# Fitting a nanobody to an acidic site on a DUF6968 protein

How does a binder grip a surface where aspartates and glutamates surround a few hydrophobic and aromatic side chains? Covering the nonpolar parts can help, but a charged group that loses its water needs a new partner. This site, on a DUF6968 domain-containing protein from Streptomyces, poses that problem across a helix, strands and loops.

Target sequence: MKNHAVIATRRLEAVARDGATFPVTLQLGAPYPDPDPAGDWICPCRLDGLSETTYEIHGVDGIQALALAADVLGSRLTEAAQDRGLTFTWGGESGLSASEVLLRPHTAGR

Starting nanobody sequence: EVQLVESGGGLVQPGGSLRLSCAASGRTYMLYAMGWFRQAPGQEREFVALIRLRSGITDYSDSAKGRFTISRDNAKNTVYLQMNSLKPEDTGVYFCAAMITKSLDDAYWGQGTQVTVSS

The predicted pose of the binder on its target:
């Protein structure tokens, strides 16, 4: 996200079927107005370790763009999990599904 | 995560009309736009029409403008292409595309529906 401020990150480990692991870093950038005429806002997001792509997610305003970008991160994790047989580890919890990685409370000590 | 099912293709005489449908299912709320592309044998896919799902803004190729109308039914997650005044050069396979960004690189595609315009 070279030209946009990163406002949130999450570091994960991806775990392949054979047990091999590699890092995956989720990034959300600050929403910004689309330079094209339409009144959209854009929230950039990335999944470093899974894709070279910076996704530029559109919404009607910055809140919607941000919310949809977070949802796209989850969708891309789910697709990678299905296509490549991956599971994810976050903060010492293992075996998390893509949706658990984004939305599940971190429950250490519970 | 998004599945697309096209319908409405067929054989029609020049000057006739067809209405294509594309039903989207899955995580449709993250889609930025849906549209139609077409491909004649031996050619690359070419843009026909696009609708931005939140704003309703439409865009058309020069060949489609004035003859084709793209529209949507938000309740059904379905996009339509009304094709009027069809010409033999409109013949091809019509693909529905669903885009999460302005880029086609990560677009979802349907299997296509054949449109044949013959005299």
């Amino acid at each position: 996200m070279k030209n946009h401020a990163v406002i949130a990150t999450r570091r994960l480990e991806a775990v392949a079927r054979d047990g091999a692991t590699f890092p995956v870093t989720l990034q959300l950038g600050a929403p910004y107005p689309d330079p094209d005429p339409a009144g959209d806002w854009i929230c950039p997001c990335r999944l470093d370790g899974l894709s070279e792509t910076t996704y530029e997610i559109h919404g009607v305003d910055g809140i919607q763009a941000l919310a949809l970008a977070a949802d796209v991160l989850g969708s891309r994790l789910t697709e990678a999990a299905q296509d490549r047989g991956l599971t994810f580890t976050w903060g010492g919890e293992s075996g998390l599904s893509a949706s658990e990685v984004l939305l599940r409370p971190h429950t250490a000590g519970r | 995560e998004v599945q697309l099912v096209e319908s409405g293709g067929g054989l029609v005489q020049p000057g006739g009309s067809l209405r294509l449908s594309c039903a989207a299912s899955g995580r449709t709320y993250m889609l930025y736009a849906m549209g139609w592309f077409r491909q004649a044998p031996g050619q690359e896919r070419e843009f026909v029409a696009l609708i931005r799902l939140r704003s309703g803004i439409t865009d058309y190729s020069d060949s489609a403008k004035g003859r084709f109308t793209i529209s949507r039914d938000n309740a059904k997650n379905t996009v339509y292409l009304q094709m009027n005044s069809l010409k033999p050069e409109d013949t091809g396979v019509y693909f529905c595309a669903a885009m999460i960004t302005k880029s086609l690189d990560d677009a979802y595609w349907g299997q296509g529906t054949q449109v044949t315009v013959s005299s």

All structures here are modelled, and every binding outcome is a prediction drawn from the modelled interface rather than a measurement. Nanobody residues are numbered sequentially along the chain, and all mutations are in the nanobody. Each design is made from and compared with the template, the best design so far, which changes only where stated.

## CDR1 and the target helix

What happens when Arg27 in CDR1 changes to Lys?

Prediction: The ranking holds about level. Arginine forms a salt bridge with Asp71 on the target helix, and lysine, also positive, keeps it. The template retains Arg27.

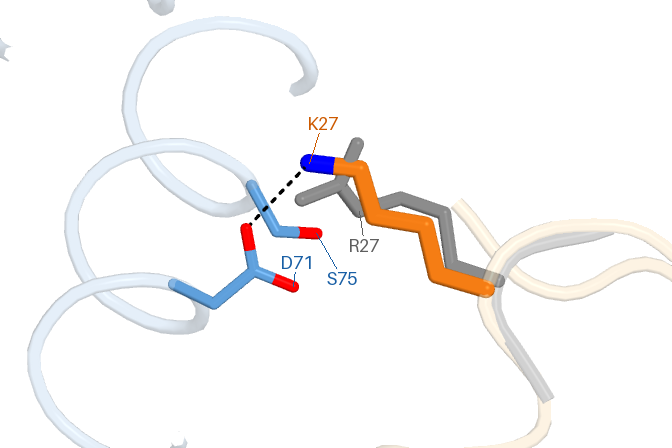
Arg27 to Lys near target Asp71 and Ser75, with the old side chain gray, the new one orange and target residues blue. These views use one predicted model apiece and draw its polar contacts as dashes; the description keeps to bonds found in a majority of the models.

How does Tyr29 to Phe, also in CDR1, compare?

Prediction: Predicted affinity falls. Tyrosine rests against target Leu68 and Asp71 and hydrogen bonds to Asp71. Phenylalanine keeps only the Leu68 contact, suggesting that the hydroxyl is valuable beside this carboxylate.

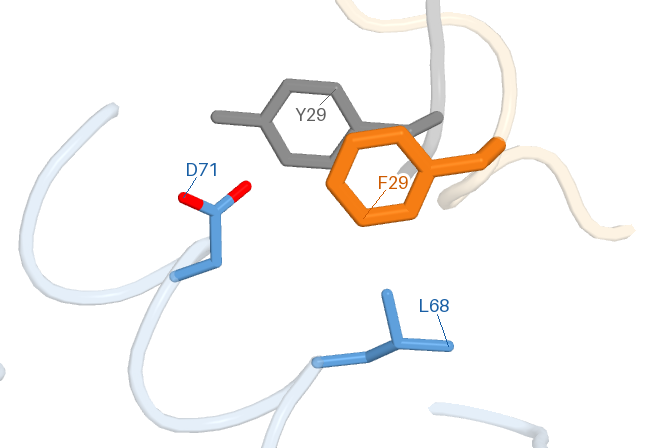
Tyr29 to Phe beside target Leu68 and Asp71.

## Contacts across the strands and helix

What about Tyr29 to Arg, Arg54 to Ser and Asp106 to Leu, one in each CDR?

Prediction: This design ranks lower. It replaces the tyrosine at target Asp71, an arginine that hydrogen bonds to the backbone of target His58, and an aspartate lying against target Tyr55. No reliable pose emerges, so the new contacts and each mutation's share are unknown.

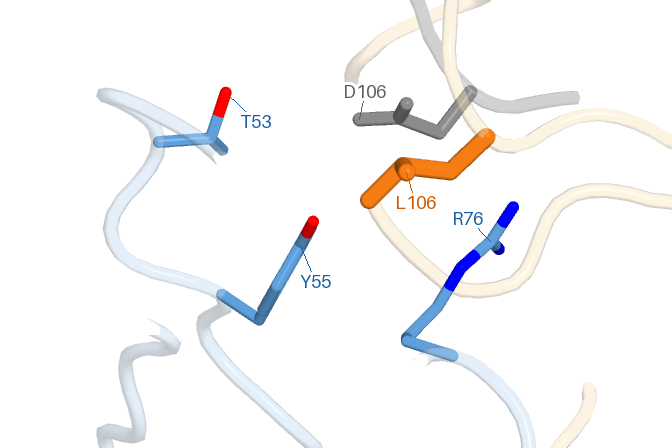
Asp106 to Leu with target Thr53, Tyr55 and Arg76.

How do Arg54 to Glu and Ile57 to Tyr in CDR2 fare with Tyr108 to His in CDR3?

Prediction: Predicted affinity falls sharply. In the template, nanobody Ile57 only grazes target Ala38, while Tyr108 hydrogen bonds to target Glu79. The new placement is uncertain. Reversing the charge at 54 near an acidic surface could be costly, but its effect is not isolated.

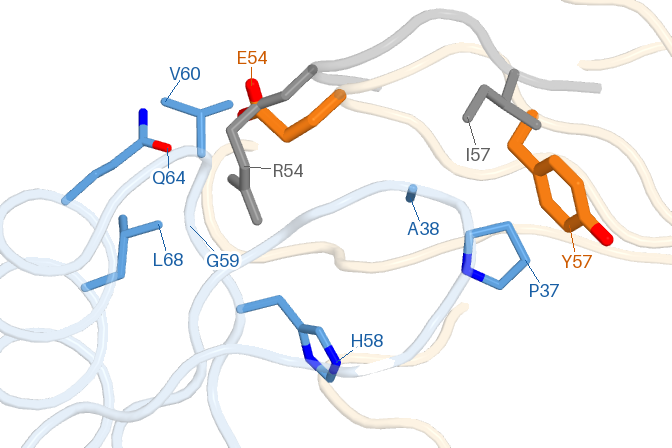
Arg54 to Glu and Ile57 to Tyr near target Ala38, His58 and Val60.

What does Arg54 to Gly do by itself?

Prediction: It is predicted to impair binding. Glycine has no side chain to replace arginine's packing and hydrogen bond at target His58. The complex cannot be modelled with confidence, but this single change suggests that the arginine helps hold CDR2 in place.

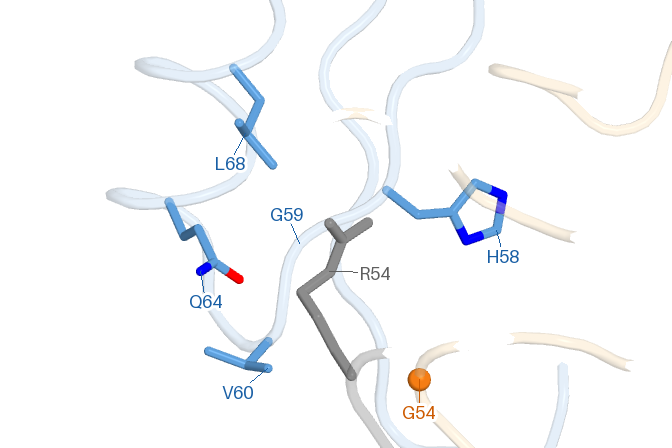
Arg54 to Gly near target His58, Gly59 and Val60.

Where does a design with Tyr32 to Ala, Arg52 to Gly and Tyr108 to Lys rank?

Prediction: It ranks far lower, with no dependable pose. The mutations remove the CDR1 ring against target His58, a CDR2 arginine that brushes target Ala38, and the tyrosine bonded to target Glu79. Lysine could in principle pair with that glutamate, but any benefit fails to offset the other changes.

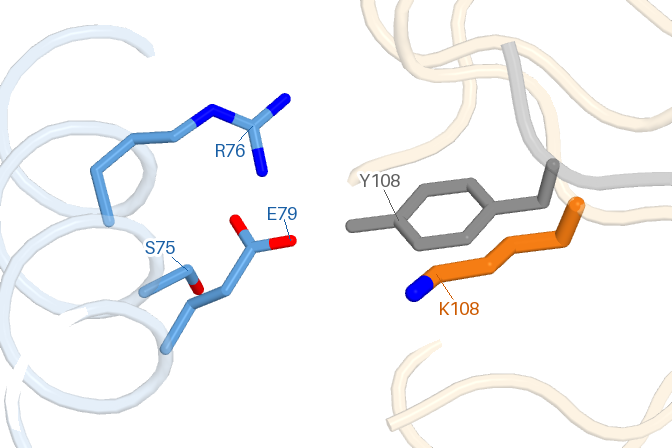
Tyr108 to Lys with target Ser75, Arg76 and Glu79.

What follows from Met30 to Ser, Leu31 to Val and Thr101 to Ser?

Prediction: Predicted affinity falls. In the template, Met30 covers target Val72 and Ser75, Thr101 lies against target Tyr55 and Glu56, and Leu31 has no lasting contact. All three side chains shrink, which may leave gaps, though the pose is too uncertain to tell.

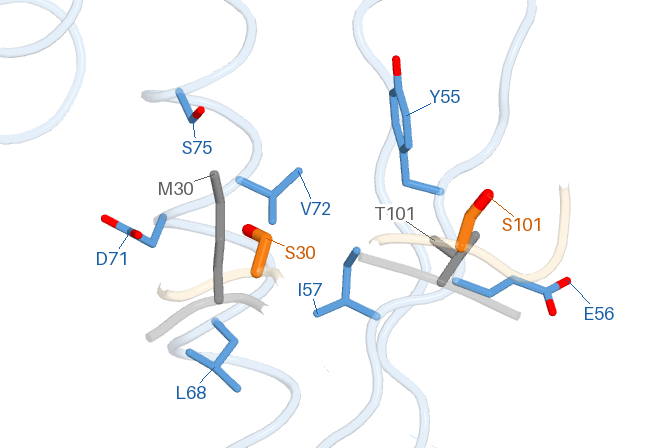
Met30 to Ser and Thr101 to Ser, overlaid on the template's pose, with target Tyr55, Glu56, Val72 and Ser75.

## Around target Asp71 and Arg76

What is the effect of Arg27 to Met?

Prediction: The design ranks lower. Methionine is long and flexible but uncharged, so it cannot form the salt bridge with target Asp71. Its placement is unresolved, but the comparison with lysine points to charge as the useful property here.

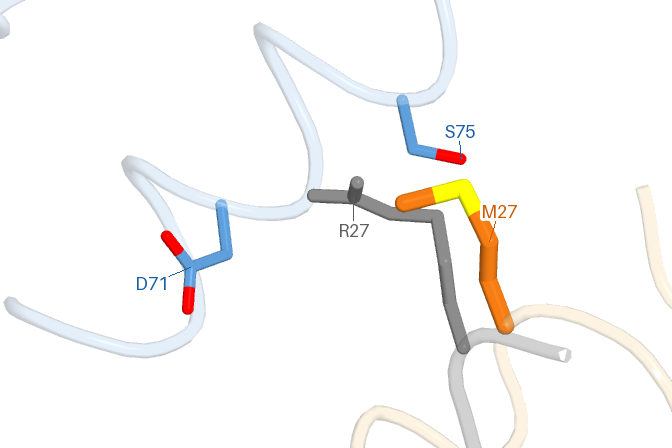
Arg27 to Met near target Asp71 and Ser75.

Does Asp106 to Glu in CDR3 make a difference?

Prediction: Predicted affinity is essentially unchanged. The longer acid keeps the contact with target Tyr55 and adds a salt bridge and a backbone hydrogen bond with target Arg76. These may do little more than replace bonds to water. The template keeps Asp106.

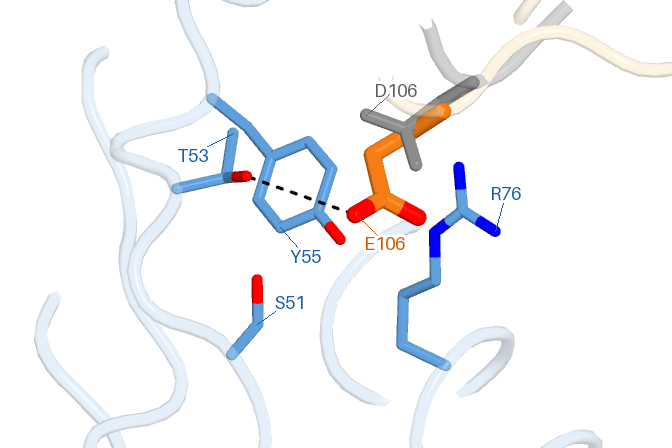
Asp106 to Glu near target Tyr55 and Arg76.

How does Met30 to Gln in CDR1 fare?

Prediction: Predicted affinity rises. Methionine simply lies against target Val72 and Ser75. Glutamine keeps the Val72 contact and hydrogen bonds to Ser75 and to both the side chain and backbone of Asp71. An amide of similar length seems better matched to this partly polar stretch of helix. Gln30 enters the template.

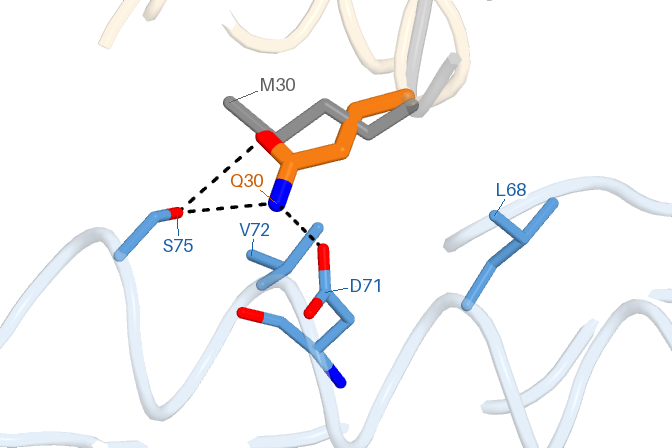
Met30 to Gln with target Asp71, Val72 and Ser75.

## CDR3 and target Tyr55

What comes of Ile100 to Leu, Asp106 to Val and Ala107 to Thr?

Prediction: The design ranks higher. Where the template's Ile100 touches only target Tyr55, leucine also reaches Val72. Val106 gives up the aspartate's contacts with target Tyr55 and Arg76, Thr107 grazes Arg76 where alanine had no stable contact, and nanobody Arg54 loses its hydrogen bond to target His58. Better nonpolar packing or one less negative charge might explain the gain, but neither is tested alone. All three mutations are carried forward.

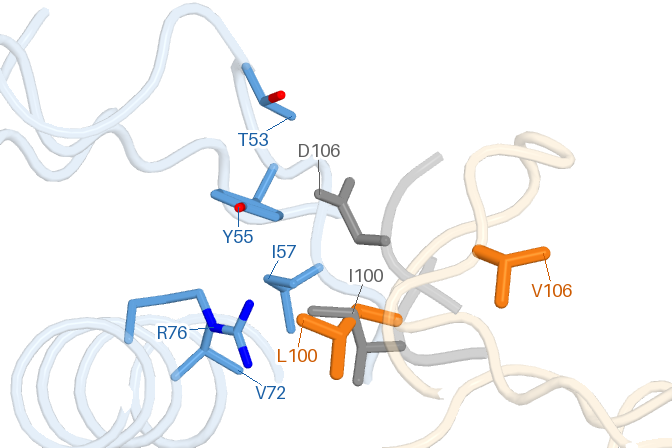
Ile100 to Leu and Asp106 to Val near target Tyr55, Val72 and Arg76.

And Thr101 to Ser, Lys102 to Arg and Val106 to Asp?

Prediction: Predicted affinity falls steeply. Ser101 loses target Tyr55 and only skims Glu56. Arg102 keeps lysine's salt bridges to target Asp34 and Asp36 but loses its packing on Asp36 and His58. Asp106 returns to target Tyr55, while Leu100 leaves it. Nanobody Arg54 regains its bond to target His58 but loses Asp40 and Val60. The widespread loss of packing is a plausible cause.

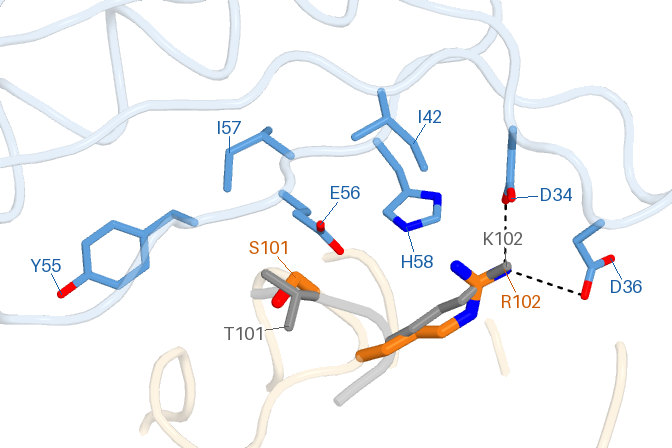
Lys102 to Arg and Thr101 to Ser with target Asp34, Asp36, Tyr55, Glu56 and His58.

## The flanks of the site

What does Arg27 to Lys do in the current template?

Prediction: It is predicted to improve binding, and Lys27 joins the template. Both residues form a salt bridge with target Asp71, so the contacts do not explain the gain. The same mutation was neutral earlier, so its value may depend on the intervening changes, such as nearby Gln30.

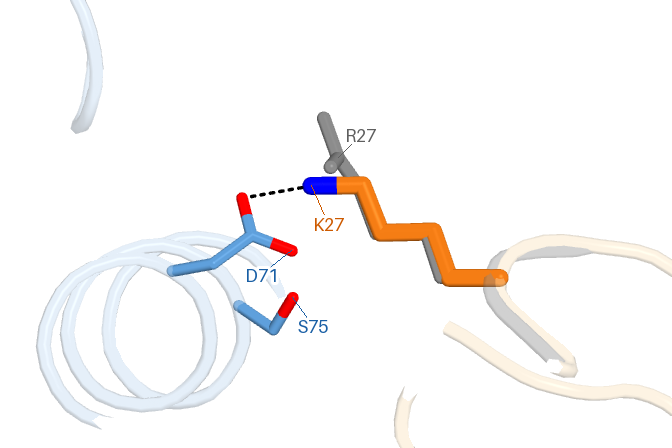
Arg27 to Lys beside target Asp71 and Ser75.

How does Ile57 to His in CDR2 rank?

Prediction: It ranks about the same and is not adopted. Neither side chain stays in contact with the target, which fits the lack of change, although nanobody Arg54 loses its contact with target Val60.

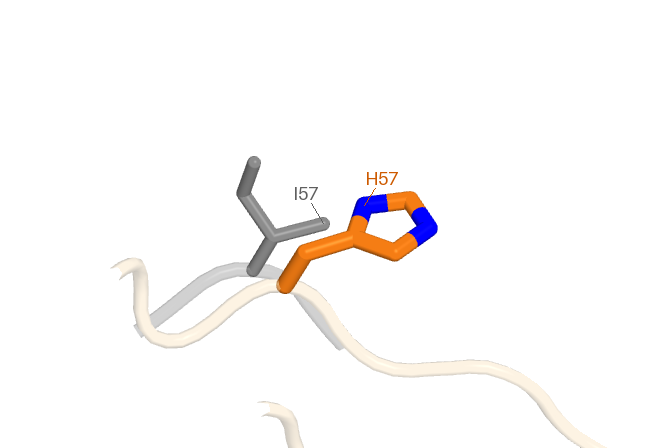
Ile57 to His, with no target residue close enough to be drawn.

What if Ile57 to His comes with Leu31 to Phe and Ser55 to Arg?

Prediction: Predicted affinity falls. Nanobody positions 31 and 57 remain clear of the target. Unlike serine, Arg55 reaches it, pairing with Asp40 and hydrogen bonding to the Ala38 backbone, and Arg54 recovers its bond to target His58. Across the interface, however, framework Glu1 loses target Ser75, Thr78 and Glu79. Gains on one flank may come at the other's expense.

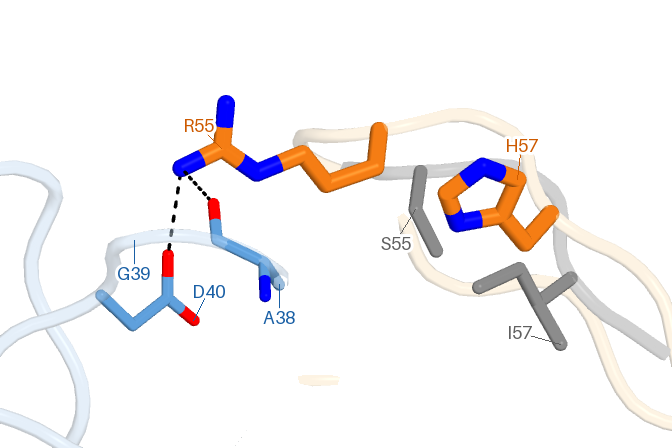
Ser55 to Arg and Ile57 to His near target Ala38, Gly39 and Asp40.

What results from Tyr32 to Arg, Lys102 to Glu and Tyr108 to Phe?

Prediction: The design ranks far lower and has no trustworthy pose. It removes the ring against target His58 and the hydroxyl available to target Glu79. It also puts an acid where lysine paired with target Asp34 and Asp36. Repulsion there is a likely contributor, though the effects cannot be separated.

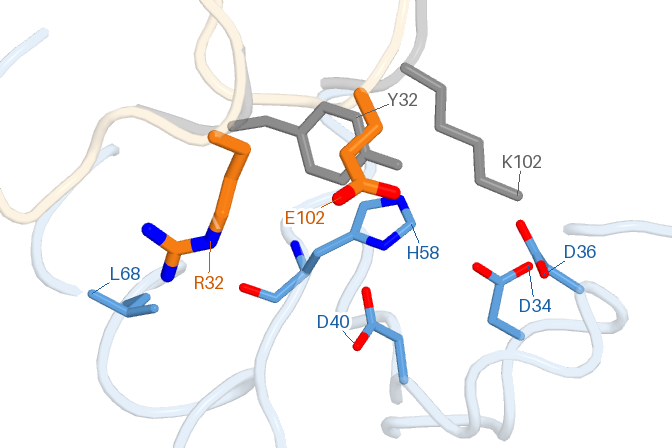
Lys102 to Glu and Tyr32 to Arg, overlaid on the template's pose, with target Asp34, Asp36 and His58.

## The centre of the site

How do Gln30 to Arg, Thr101 to Ile and Thr107 to Val fare together?

Prediction: They are predicted to impair binding greatly. Arg30 adds a salt bridge to target Asp71 and still bonds to Ser75, but loses glutamine's contact with Val72. Ile101 keeps threonine's partners, and Val107 no longer brushes target Arg76. Nanobody Leu100 and Val106 gain packing on target Ile57 and Tyr55 respectively, and Arg54 bonds to target His58, but Glu1 again leaves the helix. These mixed changes do not readily explain so large a drop.

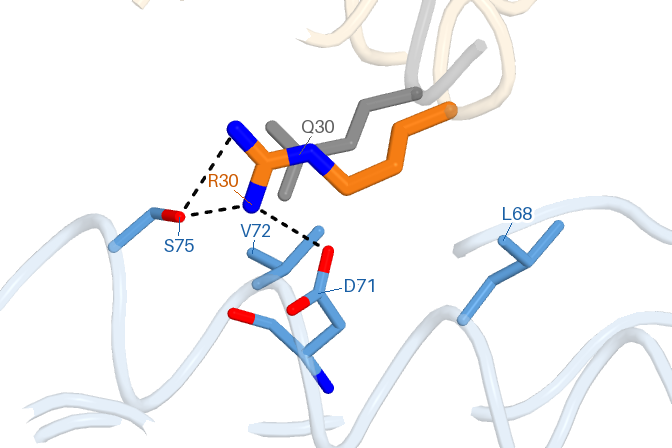
Gln30 to Arg with target Leu68, Asp71, Val72 and Ser75.

What about Lys27 to Arg, Gln30 to Gly and Thr101 to Ser?

Prediction: Predicted affinity falls sharply, and the pose is uncertain. Arg27 could still pair with target Asp71, but glycine cannot supply glutamine's side-chain bonds to the helix. Serine also lacks threonine's methyl group beside target Tyr55 and Glu56. Any of the three may contribute.

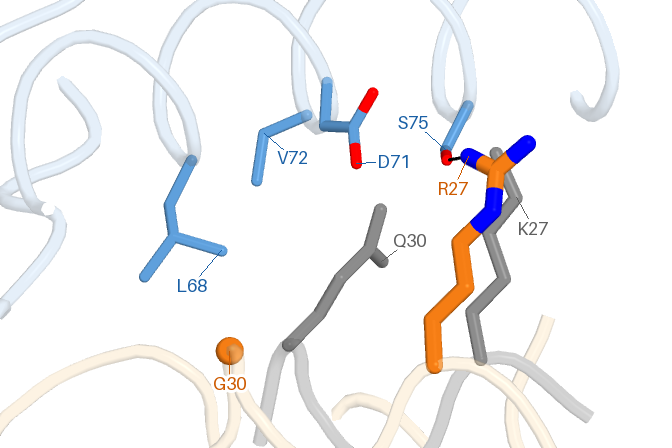
Gln30 to Gly and Lys27 to Arg near target Asp71, Val72 and Ser75.

Where do Gln30 to Arg, Ile57 to Arg and Thr101 to Ser leave the design?

Prediction: It ranks far lower, without a reliable placement. Nanobody Ile57 had no firm contact to lose, whereas Gln30 engages the target helix and Thr101 lies against target Tyr55 and Glu56. Adding positive charge is evidently not sufficient, even against this acidic site.

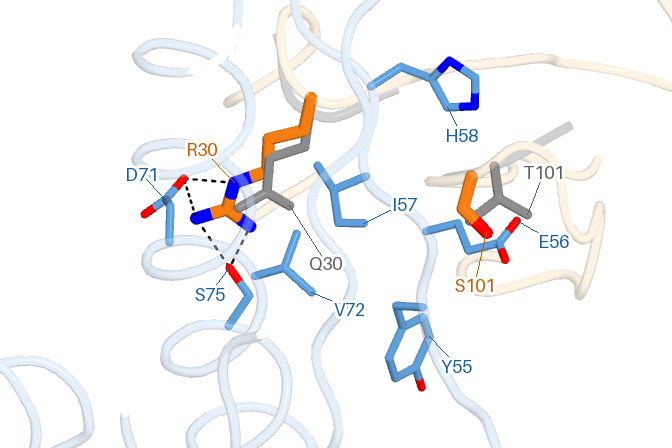
Gln30 to Arg and Thr101 to Ser with target Tyr55, Glu56, Asp71 and Ser75.

## What the target asks of a binder

The best design carries Arg27 to Lys, Met30 to Gln, Ile100 to Leu, Asp106 to Val and Ala107 to Thr. It ranks far above the starting nanobody, and its interface is modelled with confidence.

Best design: EVQLVESGGGLVQPGGSLRLSCAASGKTYQLYAMGWFRQAPGQEREFVALIRLRSGITDYSDSAKGRFTISRDNAKNTVYLQMNSLKPEDTGVYFCAAMLTKSLDVTYWGQGTQVTVSS

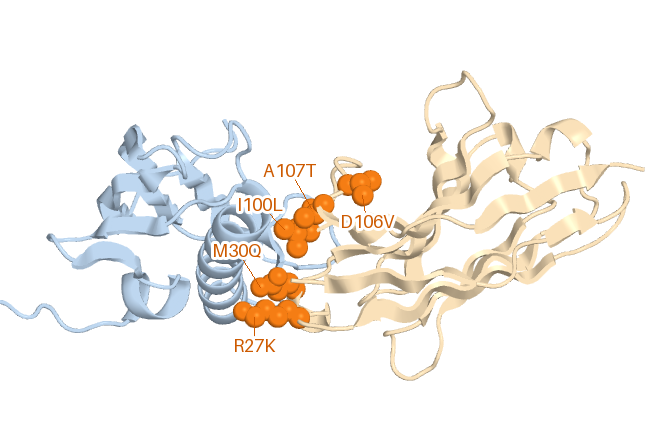
The whole final complex, with the target pale blue, the nanobody pale orange and side chains that differ from the start as orange spheres.

The predictions favor surrounding target Asp71 with a positive charge at nanobody position 27, a tyrosine hydroxyl at 29 and a glutamine at 30 that also meets target Ser75 and Val72. Single mutations support each of these choices, as they support Arg54, which in the best design pairs with target Asp40 and rests on Val60.

Other preferences rest on modelled contacts and combined mutations. Positive Lys102 meets target Asp34 and Asp36, and Arg52 also pairs with Asp36. Leu100 and Thr101 supply compact packing against target Tyr55, the Tyr32 ring covers target His58, and Tyr108 and Glu1 hold the helix at Glu79.

The predictions argue against removing the charge at 27, the hydroxyl at 29 or the side chain at 54. Less directly, they disfavor acids at 54 or 102 and smaller residues at 30 or 101. They give little reason to chase extra salt bridges, since those gained at 30, 55 and 106 come with no rise in predicted affinity.